Side-chain swaps in a nanobody against Avd

The target is Avd, a diversity-generating retroelement protein from Halomonas.

Target sequence: METNPPQGPGHVIQPPKERSSLDLVDKCEEMMGQAYEFIRHFPKHQQHSLGADIRETMTRLLHLVYRCARRFHKKTTLEDLIVEIDFLRSQVRVAYNSRFIDVKKYTKWAAMNDEIGRMIGGWYKRLQEANEKGRGKAENRRHQ

Starting nanobody, numbered sequentially along the chain: EVQLVESGGGLVQAGGSLRLSCVASGILVEDEPMAWYRQPPGNERDWVATIYREEIEYADSVKGRFTVSRDNAKNTLYLQMNSLEPEDTATYYCWDVFNNIWGQGTLVTVSS

The two are predicted to dock like this:
């Protein structure tokens, strides 16, 4: 067996199992809720331009988190998550540099995204460490 | 390489004052939005203040008690903390927002 998910679709709907006190899905949802409030105060035409672009990016980010939670081979999805959070950071900086948000809103939004980015980076680092340990064991066996 | 090094933390009694410093290298503090954050024991990081060019903003909980400033000649960001309360106990971090670089933090303990 093994490819057949024994439980069928949706069995791995849970957020990534990072830490008991932190939940990546929960942090993304919290950030998105705050971001919708910030976007509501963009100039009206920008709510449908940059605001829409940012909403699309945040939706993709959350989708990638769920996809990563369900994939057995996570590396590519984690790399996509890293790119997506970096892209969001640039869009938020554009909003600030364009004066759609003030420095207080920018700092708060940037900090929420930094926390999310650190969680993604920690996940990626642990995956890389696990792969290195596995490689080291295989090499050790070959030398014997 | 960008580095931020905080200092000036310590133990102080309620009502007292401390000044924290954040010495930067690899960037100029006047060119970047710089922020102070704090992390109380067992809690998440909370925003304290941000300074960028002529804009300065403070969290409501510290407004009127804390002041952010810069010394561009020393490439240093300061946080002057007055009228300290036990709830101000935390590790304080400076943050280069554009580059997403954090310092290592400096511990402030306010005893009652």
């Amino acid at each position: 067996m093994e490819t057949n998910p024994p439980q069928g679709p949706g069995h791995v709907i849970q957020p990534p199992k990072e830490r008991s006190s932190l939940d990546l899905v929960d942090k993304c949802e919290e950030m998105m809720g705050q971001a919708y409030e910030f976007i509501r105060h963009f100039p009206k035409h920008q709510q449908h331009s940059l605001g829409a672009d940012i909403r699309e990016t945040m939706t993709r980010l959350l989708h990638l988190v769920y996809r990563c939670a369900r994939r057995f081979h996570k590396k590519t999805t984690l790399e996509d998550l890293i790119v997506e959070i970096d892209f969001l950071r640039s869009q938020v900086r554009v909003a600030y540099n364009s004066r759609f948000i003030d420095v207080k809103k920018y700092t708060k939004w940037a900090a929420m995204n930094d926390e999310i980015g650190r969680m993604i980076g920690g996940w990626y680092k642990r995956l890389q460490e696990a792969n290195e340990k596995g490689r080291g064991k295989a090499e050790n066996r070959r030398h014997q | 390489e960008v580095q931020l090094v905080e200092s000036g933390g310590g133990l102080v009694q309620a009502g007292g004052s401390l000044r924290l410093s954040c010495v930067a290298s690899g960037i100029l503090v006047e060119d970047e939005p710089m922020a102070w954050y704090r992390q109380p024991p067992g809690n998440e990081r909370d925003w304290v203040a941000t300074i960028y060019r002529e804009e300065i903003e403070y969290a409501d909980s510290v407004k009127g008690r804390f002041t952010v400033s810069r010394d561009n000649a020393k490439n240093t960001l300061y946080l002057q903390m007055n009228s300290l309360e036990p709830e101000d106990t935390a590790t304080y971090y400076c943050w280069d927002v554009f580059n997403n670089i954090w310092g290592q933090g400096t511990l402030v303990t306010v005893s009652s």

All structures and effects on binding described here, however believable, are computed rather than measured.

Design 1. The swap P33V, in CDR1, is predicted to be very helpful. Pro33 only grazes the target's Tyr106, whereas Val33 rests against both that ring and target Tyr96. A branched, nonpolar side chain probably fills the space beside these tyrosines better. Val33 joins the parent sequence, on which the next swap is made.

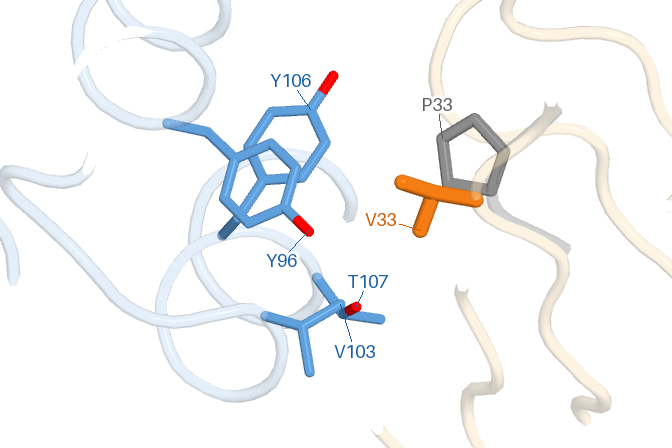
P33V, with the old side chain in gray, the new one in orange, and target Tyr96, Val103, Tyr106 and Thr107 in blue. Throughout, dashed lines are the polar contacts of just the one model drawn; the text goes by what most predictions agree on, which may be fewer bonds.

Design 2. With Y52N, in CDR2, computed binding goes up. Tyr52 lies against target Tyr96; the smaller Asn52 keeps that contact and adds a hydrogen bond, which may explain the gain. The binder's Glu55 also settles against Tyr96 and bonds to the backbone of target Val103, though some framework contacts lapse. Asn52 is carried forward.

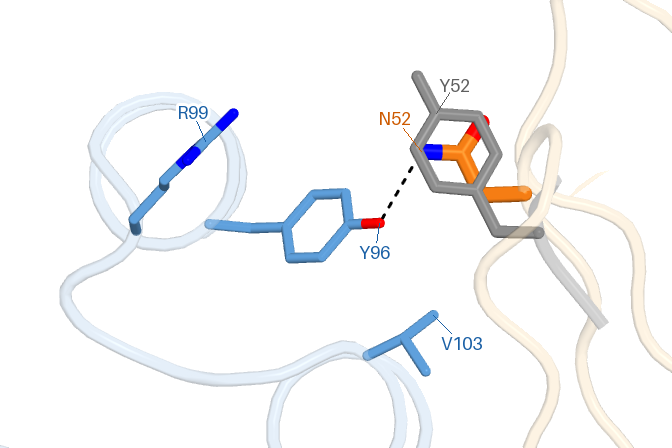
Y52N beside target Tyr96, Arg99 and Val103.

Design 3. F98I, in CDR3, underperforms in silico. Both the old and new side chains lean on target Arg93, so the contact at this position does not explain the decline. Changes elsewhere may contribute: binder Trp47 loses its packing against target Thr107, as does binder Glu55 against target Tyr96.

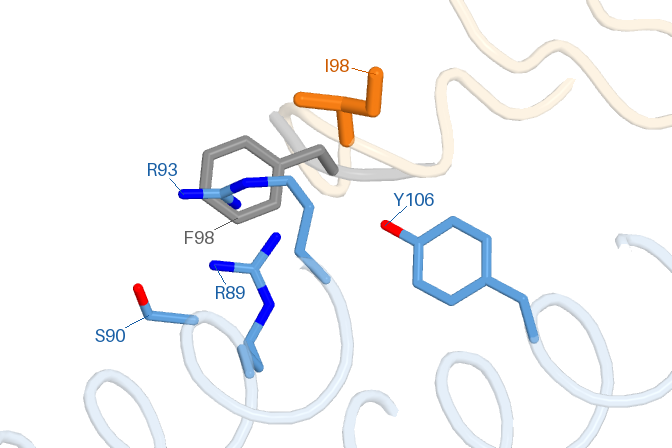
F98I with target Arg89, Ser90, Arg93 and Tyr106.

Design 4. F98Y sends computed binding sharply down. Tyr98 retains phenylalanine's contact with target Arg93, reaches target Tyr96 and Tyr106, and hydrogen-bonds to target Asn97. However, the losses seen with isoleucine recur, and binder Trp95 parts from target Asp114. The local gains may come at the expense of the wider fit, and Phe98 stays.

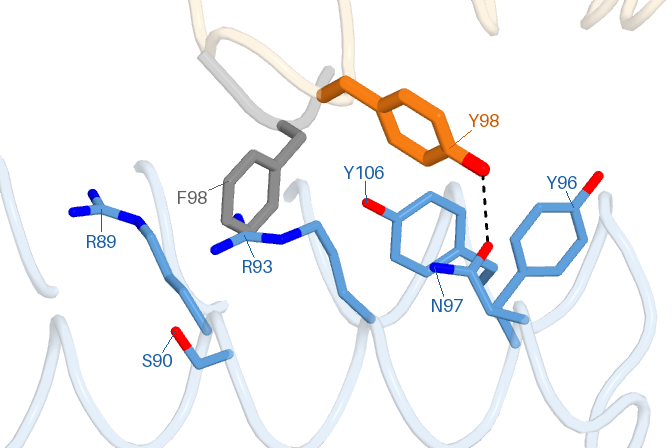
F98Y among target Arg93, Tyr96, Asn97 and Tyr106.

Design 5. The CDR2 swap E55P is predicted to be very harmful. Glu55 sits against target Tyr96 and Val103, hydrogen-bonding to the former and to the backbone of the latter. Pro55 merely brushes Val103. Proline lacks glutamate's reach and polar tip, and its rigid ring may also strain the loop.

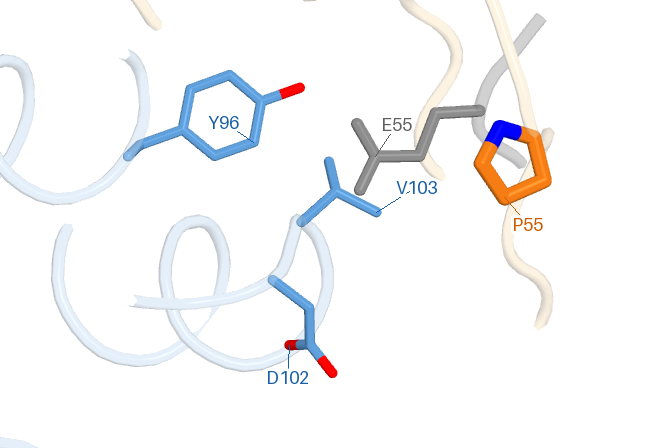
E55P near target Tyr96, Asp102 and Val103.

Design 6. N100D, in CDR3, underperforms by a wide margin in silico. Asn100 touches target Arg89 and Asp114 and hydrogen-bonds to the latter. The variant cannot be placed reliably on the target, so its contacts are unknown. Repulsion between the new carboxylate and Asp114 is a plausible cause.

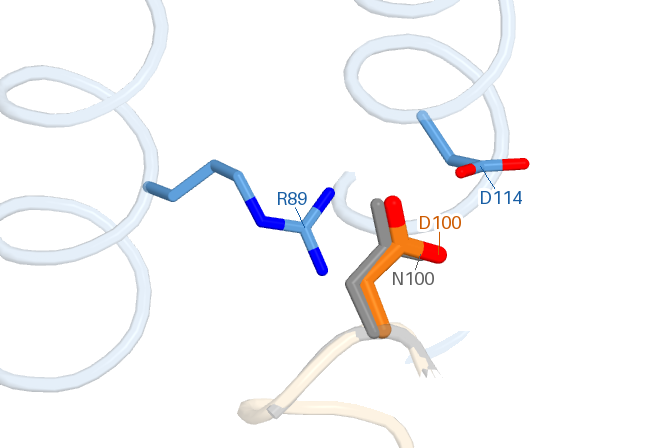
N100D laid onto the parent's pose, with target Arg89 and Asp114.

Design 7. With W95Y, also in CDR3, computed binding goes down steeply. Trp95 covers Ala110, Ala111 and Asp114 on a target helix, while the tyrosine variant yields no trustworthy pose. Small alanines leave a shallow surface that the broad indole probably covers better than a single ring can.

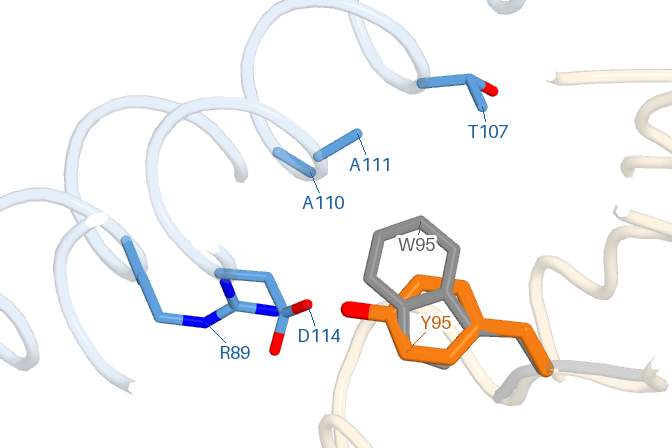
W95Y laid onto the parent's pose, with target Ala110, Ala111 and Asp114.

Design 8. N100G outperforms the parent sequence in silico. Glycine gives up asparagine's packing and hydrogen bond, and scarcely meets target Asp114. Instead, the binder's framework residue Trp102 bonds to Asp114, and its Phe98 reaches target Arg89. Removing a side chain seems to let neighbors take over its partners. Gly100 enters the parent sequence.

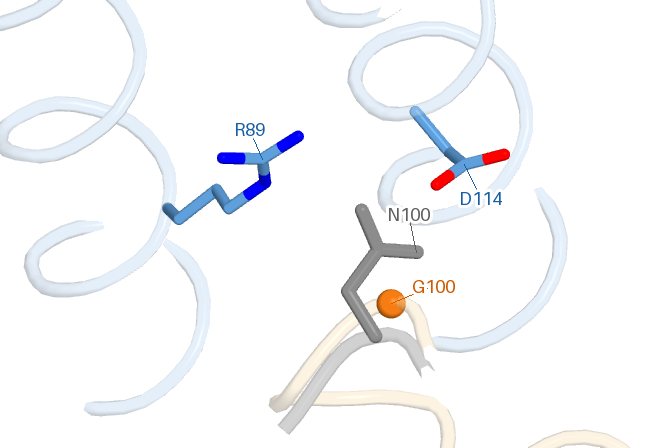
N100G beside target Arg89 and Asp114.

Design 9. T50N, in CDR2, is predicted to be strongly harmful. Thr50 rests on target Val103 and hydrogen-bonds to target Thr107. Asn50 preserves both interactions and also presses on Thr107, but the nanobody shifts and its Phe98 leaves target Arg89. The site may be too tight for a longer side chain.

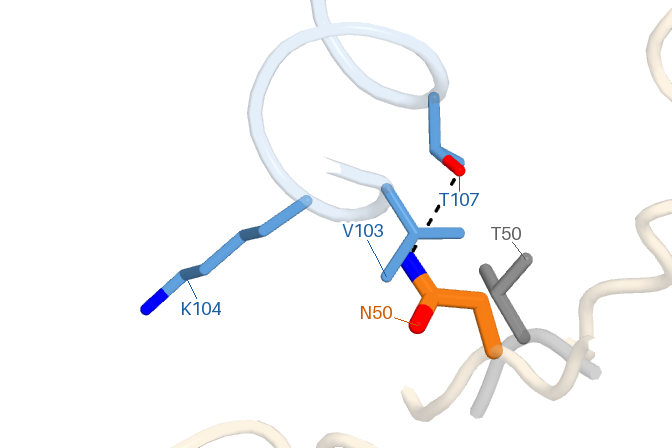
T50N with target Val103, Lys104 and Thr107.

Design 10. T50L takes computed binding far down. Leu50 lies against target Val103 and Thr107 but cannot make threonine's hydrogen bond. The pose moves again: some contacts form, but binder Val33 loses target Tyr106 and binder Phe98 loses target Arg89. Since asparagine keeps the bond and also fares badly, bulk is the likelier shared problem.

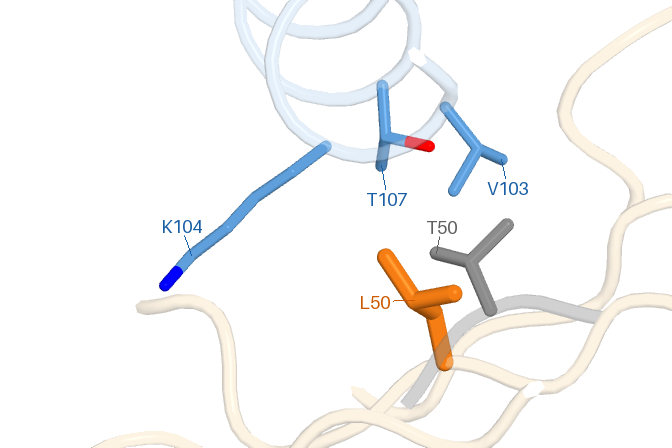
T50L with target Val103, Lys104 and Thr107.

Design 11. The CDR3 swap V97T underperforms severely in silico. Like valine, Thr97 sits against target Tyr106, and it adds a hydrogen bond there, while binder Phe98 slips off target Arg89. The side chains are similar in shape, so the new bond may fail to repay the cost of stripping water from a hydroxyl.

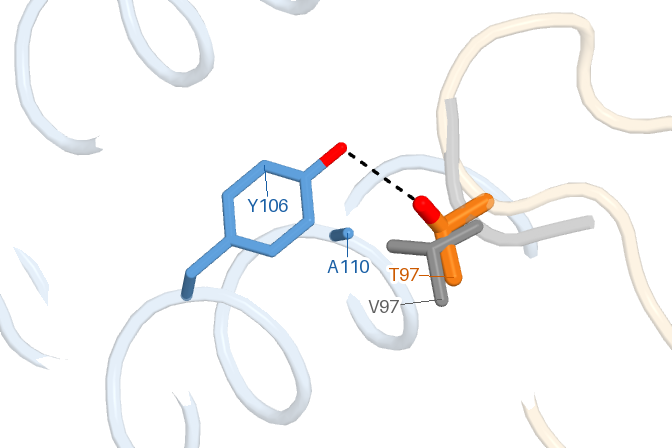
V97T next to target Tyr106 and Ala110.

Design 12. G100Q is predicted to be harmless, with binding about unchanged. Where glycine makes almost no contact, Gln100 lies along target Arg89 and Asp114, and the backbone of binder Phe98 bonds to Arg89. The cost of ordering a flexible side chain may cancel these gains. The parent sequence keeps Gly100.

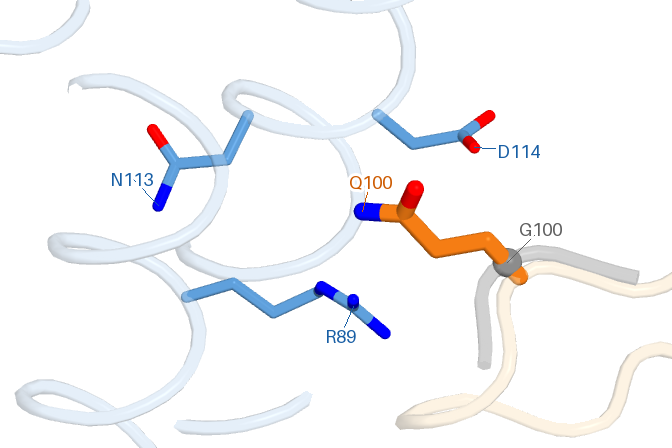
G100Q with target Arg89, Asn113 and Asp114.

Design 13. With F98D, computed binding stays about level. Phenylalanine's packing against target Arg89 and Arg93 gives way to a backbone hydrogen bond with Arg93 and a hydrogen bond with target Tyr106. Polar bonds and a negative charge near the arginines may make up for the ring, and neither isoleucine nor tyrosine offers that charge. Phe98 is retained.

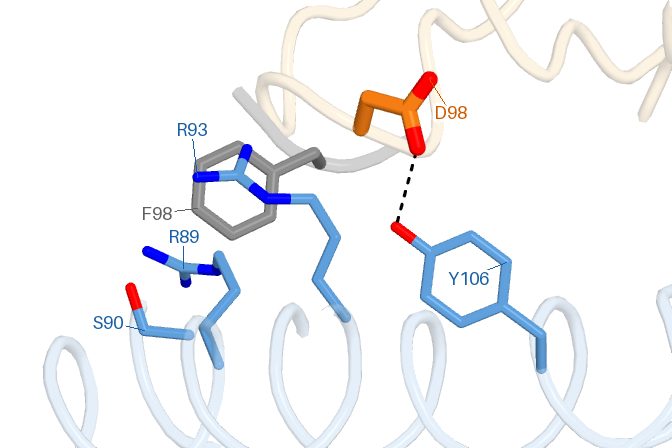
F98D with target Arg89, Ser90, Arg93 and Tyr106.

Design 14. T50G is predicted to be harmful. Without threonine's packing and hydrogen bond, Gly50 only skims target Val103 and Thr107. The binder's Ala35 and Tyr37 make new interactions with Thr107, apparently too little to compensate, and its Phe98 loses target Arg89. Underfilling this site seems to cost less than overfilling it.

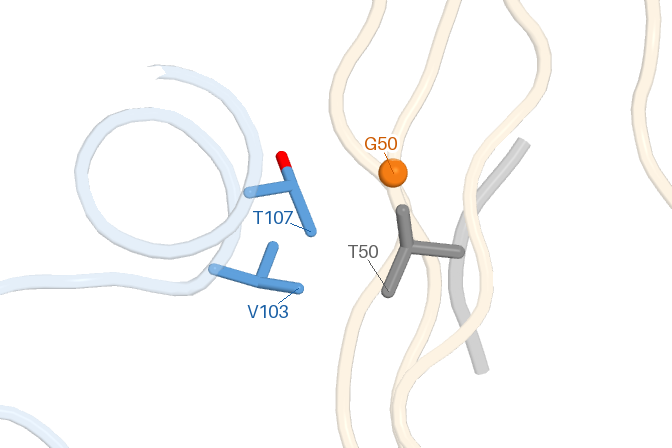
T50G beside target Val103 and Thr107.

Design 15. E55S underperforms in silico. In the current parent sequence, Glu55 leans on target Val103, whereas Ser55 finds no lasting partner on the target. As with proline, the side chain is probably too short.

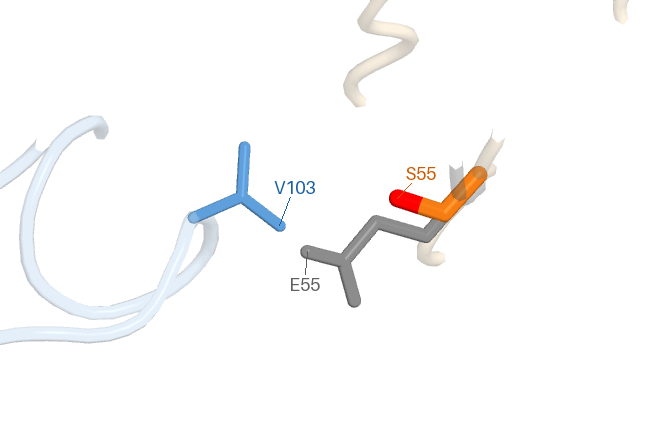
E55S near target Val103.

Design 16. With G100R, computed binding goes down heavily. Gly100 hardly touches target Asp114, and the arginine variant gives no dependable pose from which to read contacts. Its bulk, or repulsion from target Arg89, could be responsible. Taken with the aspartate result, this suggests that a site flanked by opposite charges prefers a neutral residue.

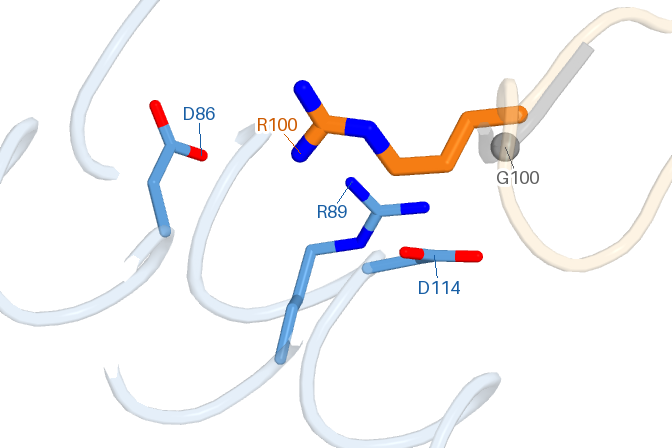
G100R laid onto the parent's pose, with target Asp86, Arg89 and Asp114.

The best design overall is P33V+Y52N+N100G, which far outperforms the starting nanobody in silico and has a confidently predicted interface.

Final sequence: EVQLVESGGGLVQAGGSLRLSCVASGILVEDEVMAWYRQPPGNERDWVATINREEIEYADSVKGRFTVSRDNAKNTLYLQMNSLEPEDTATYYCWDVFNGIWGQGTLVTVSS

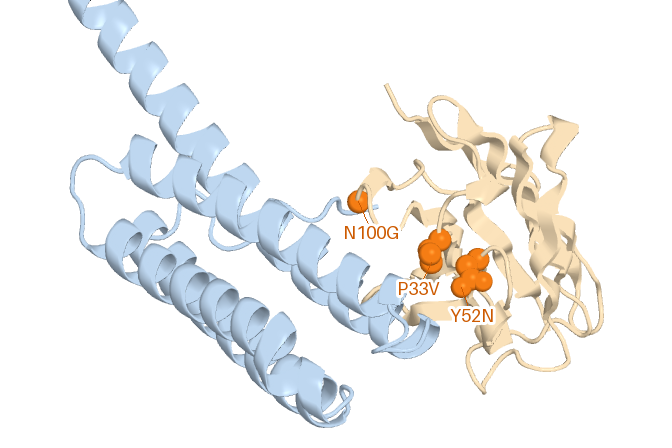
The final complex, with the target in pale blue, the binder in pale orange and the side chains of P33V+Y52N+N100G as orange spheres.

The predictions favor a binder that lays nonpolar side chains on Avd's helices: valine at 33 against target Tyr96 and Tyr106, valine at 97 against Tyr106, and tryptophan at 95 across target Ala110, Ala111 and Asp114. In CDR2 they favor a compact threonine at 50 bonding to target Thr107, asparagine at 52 bonding to target Tyr96, and glutamate at 55 reaching target Val103. Position 100 does best with glycine or neutral glutamine, and position 98, beside the target's arginines, accepts phenylalanine or aspartate. The binder's framework residues Tyr37, Trp47 and Trp102 and a salt bridge from its Glu54 to target Arg99 also feature in the modelled interface, though no swap tests them.

The predictions disfavor either charge at 100, larger residues or glycine at 50, proline or serine at 55, a smaller ring at 95, a hydroxyl at 97, and isoleucine or tyrosine at 98. Extra contacts at a swapped position do not by themselves raise computed binding, so each swap is best judged across the whole interface.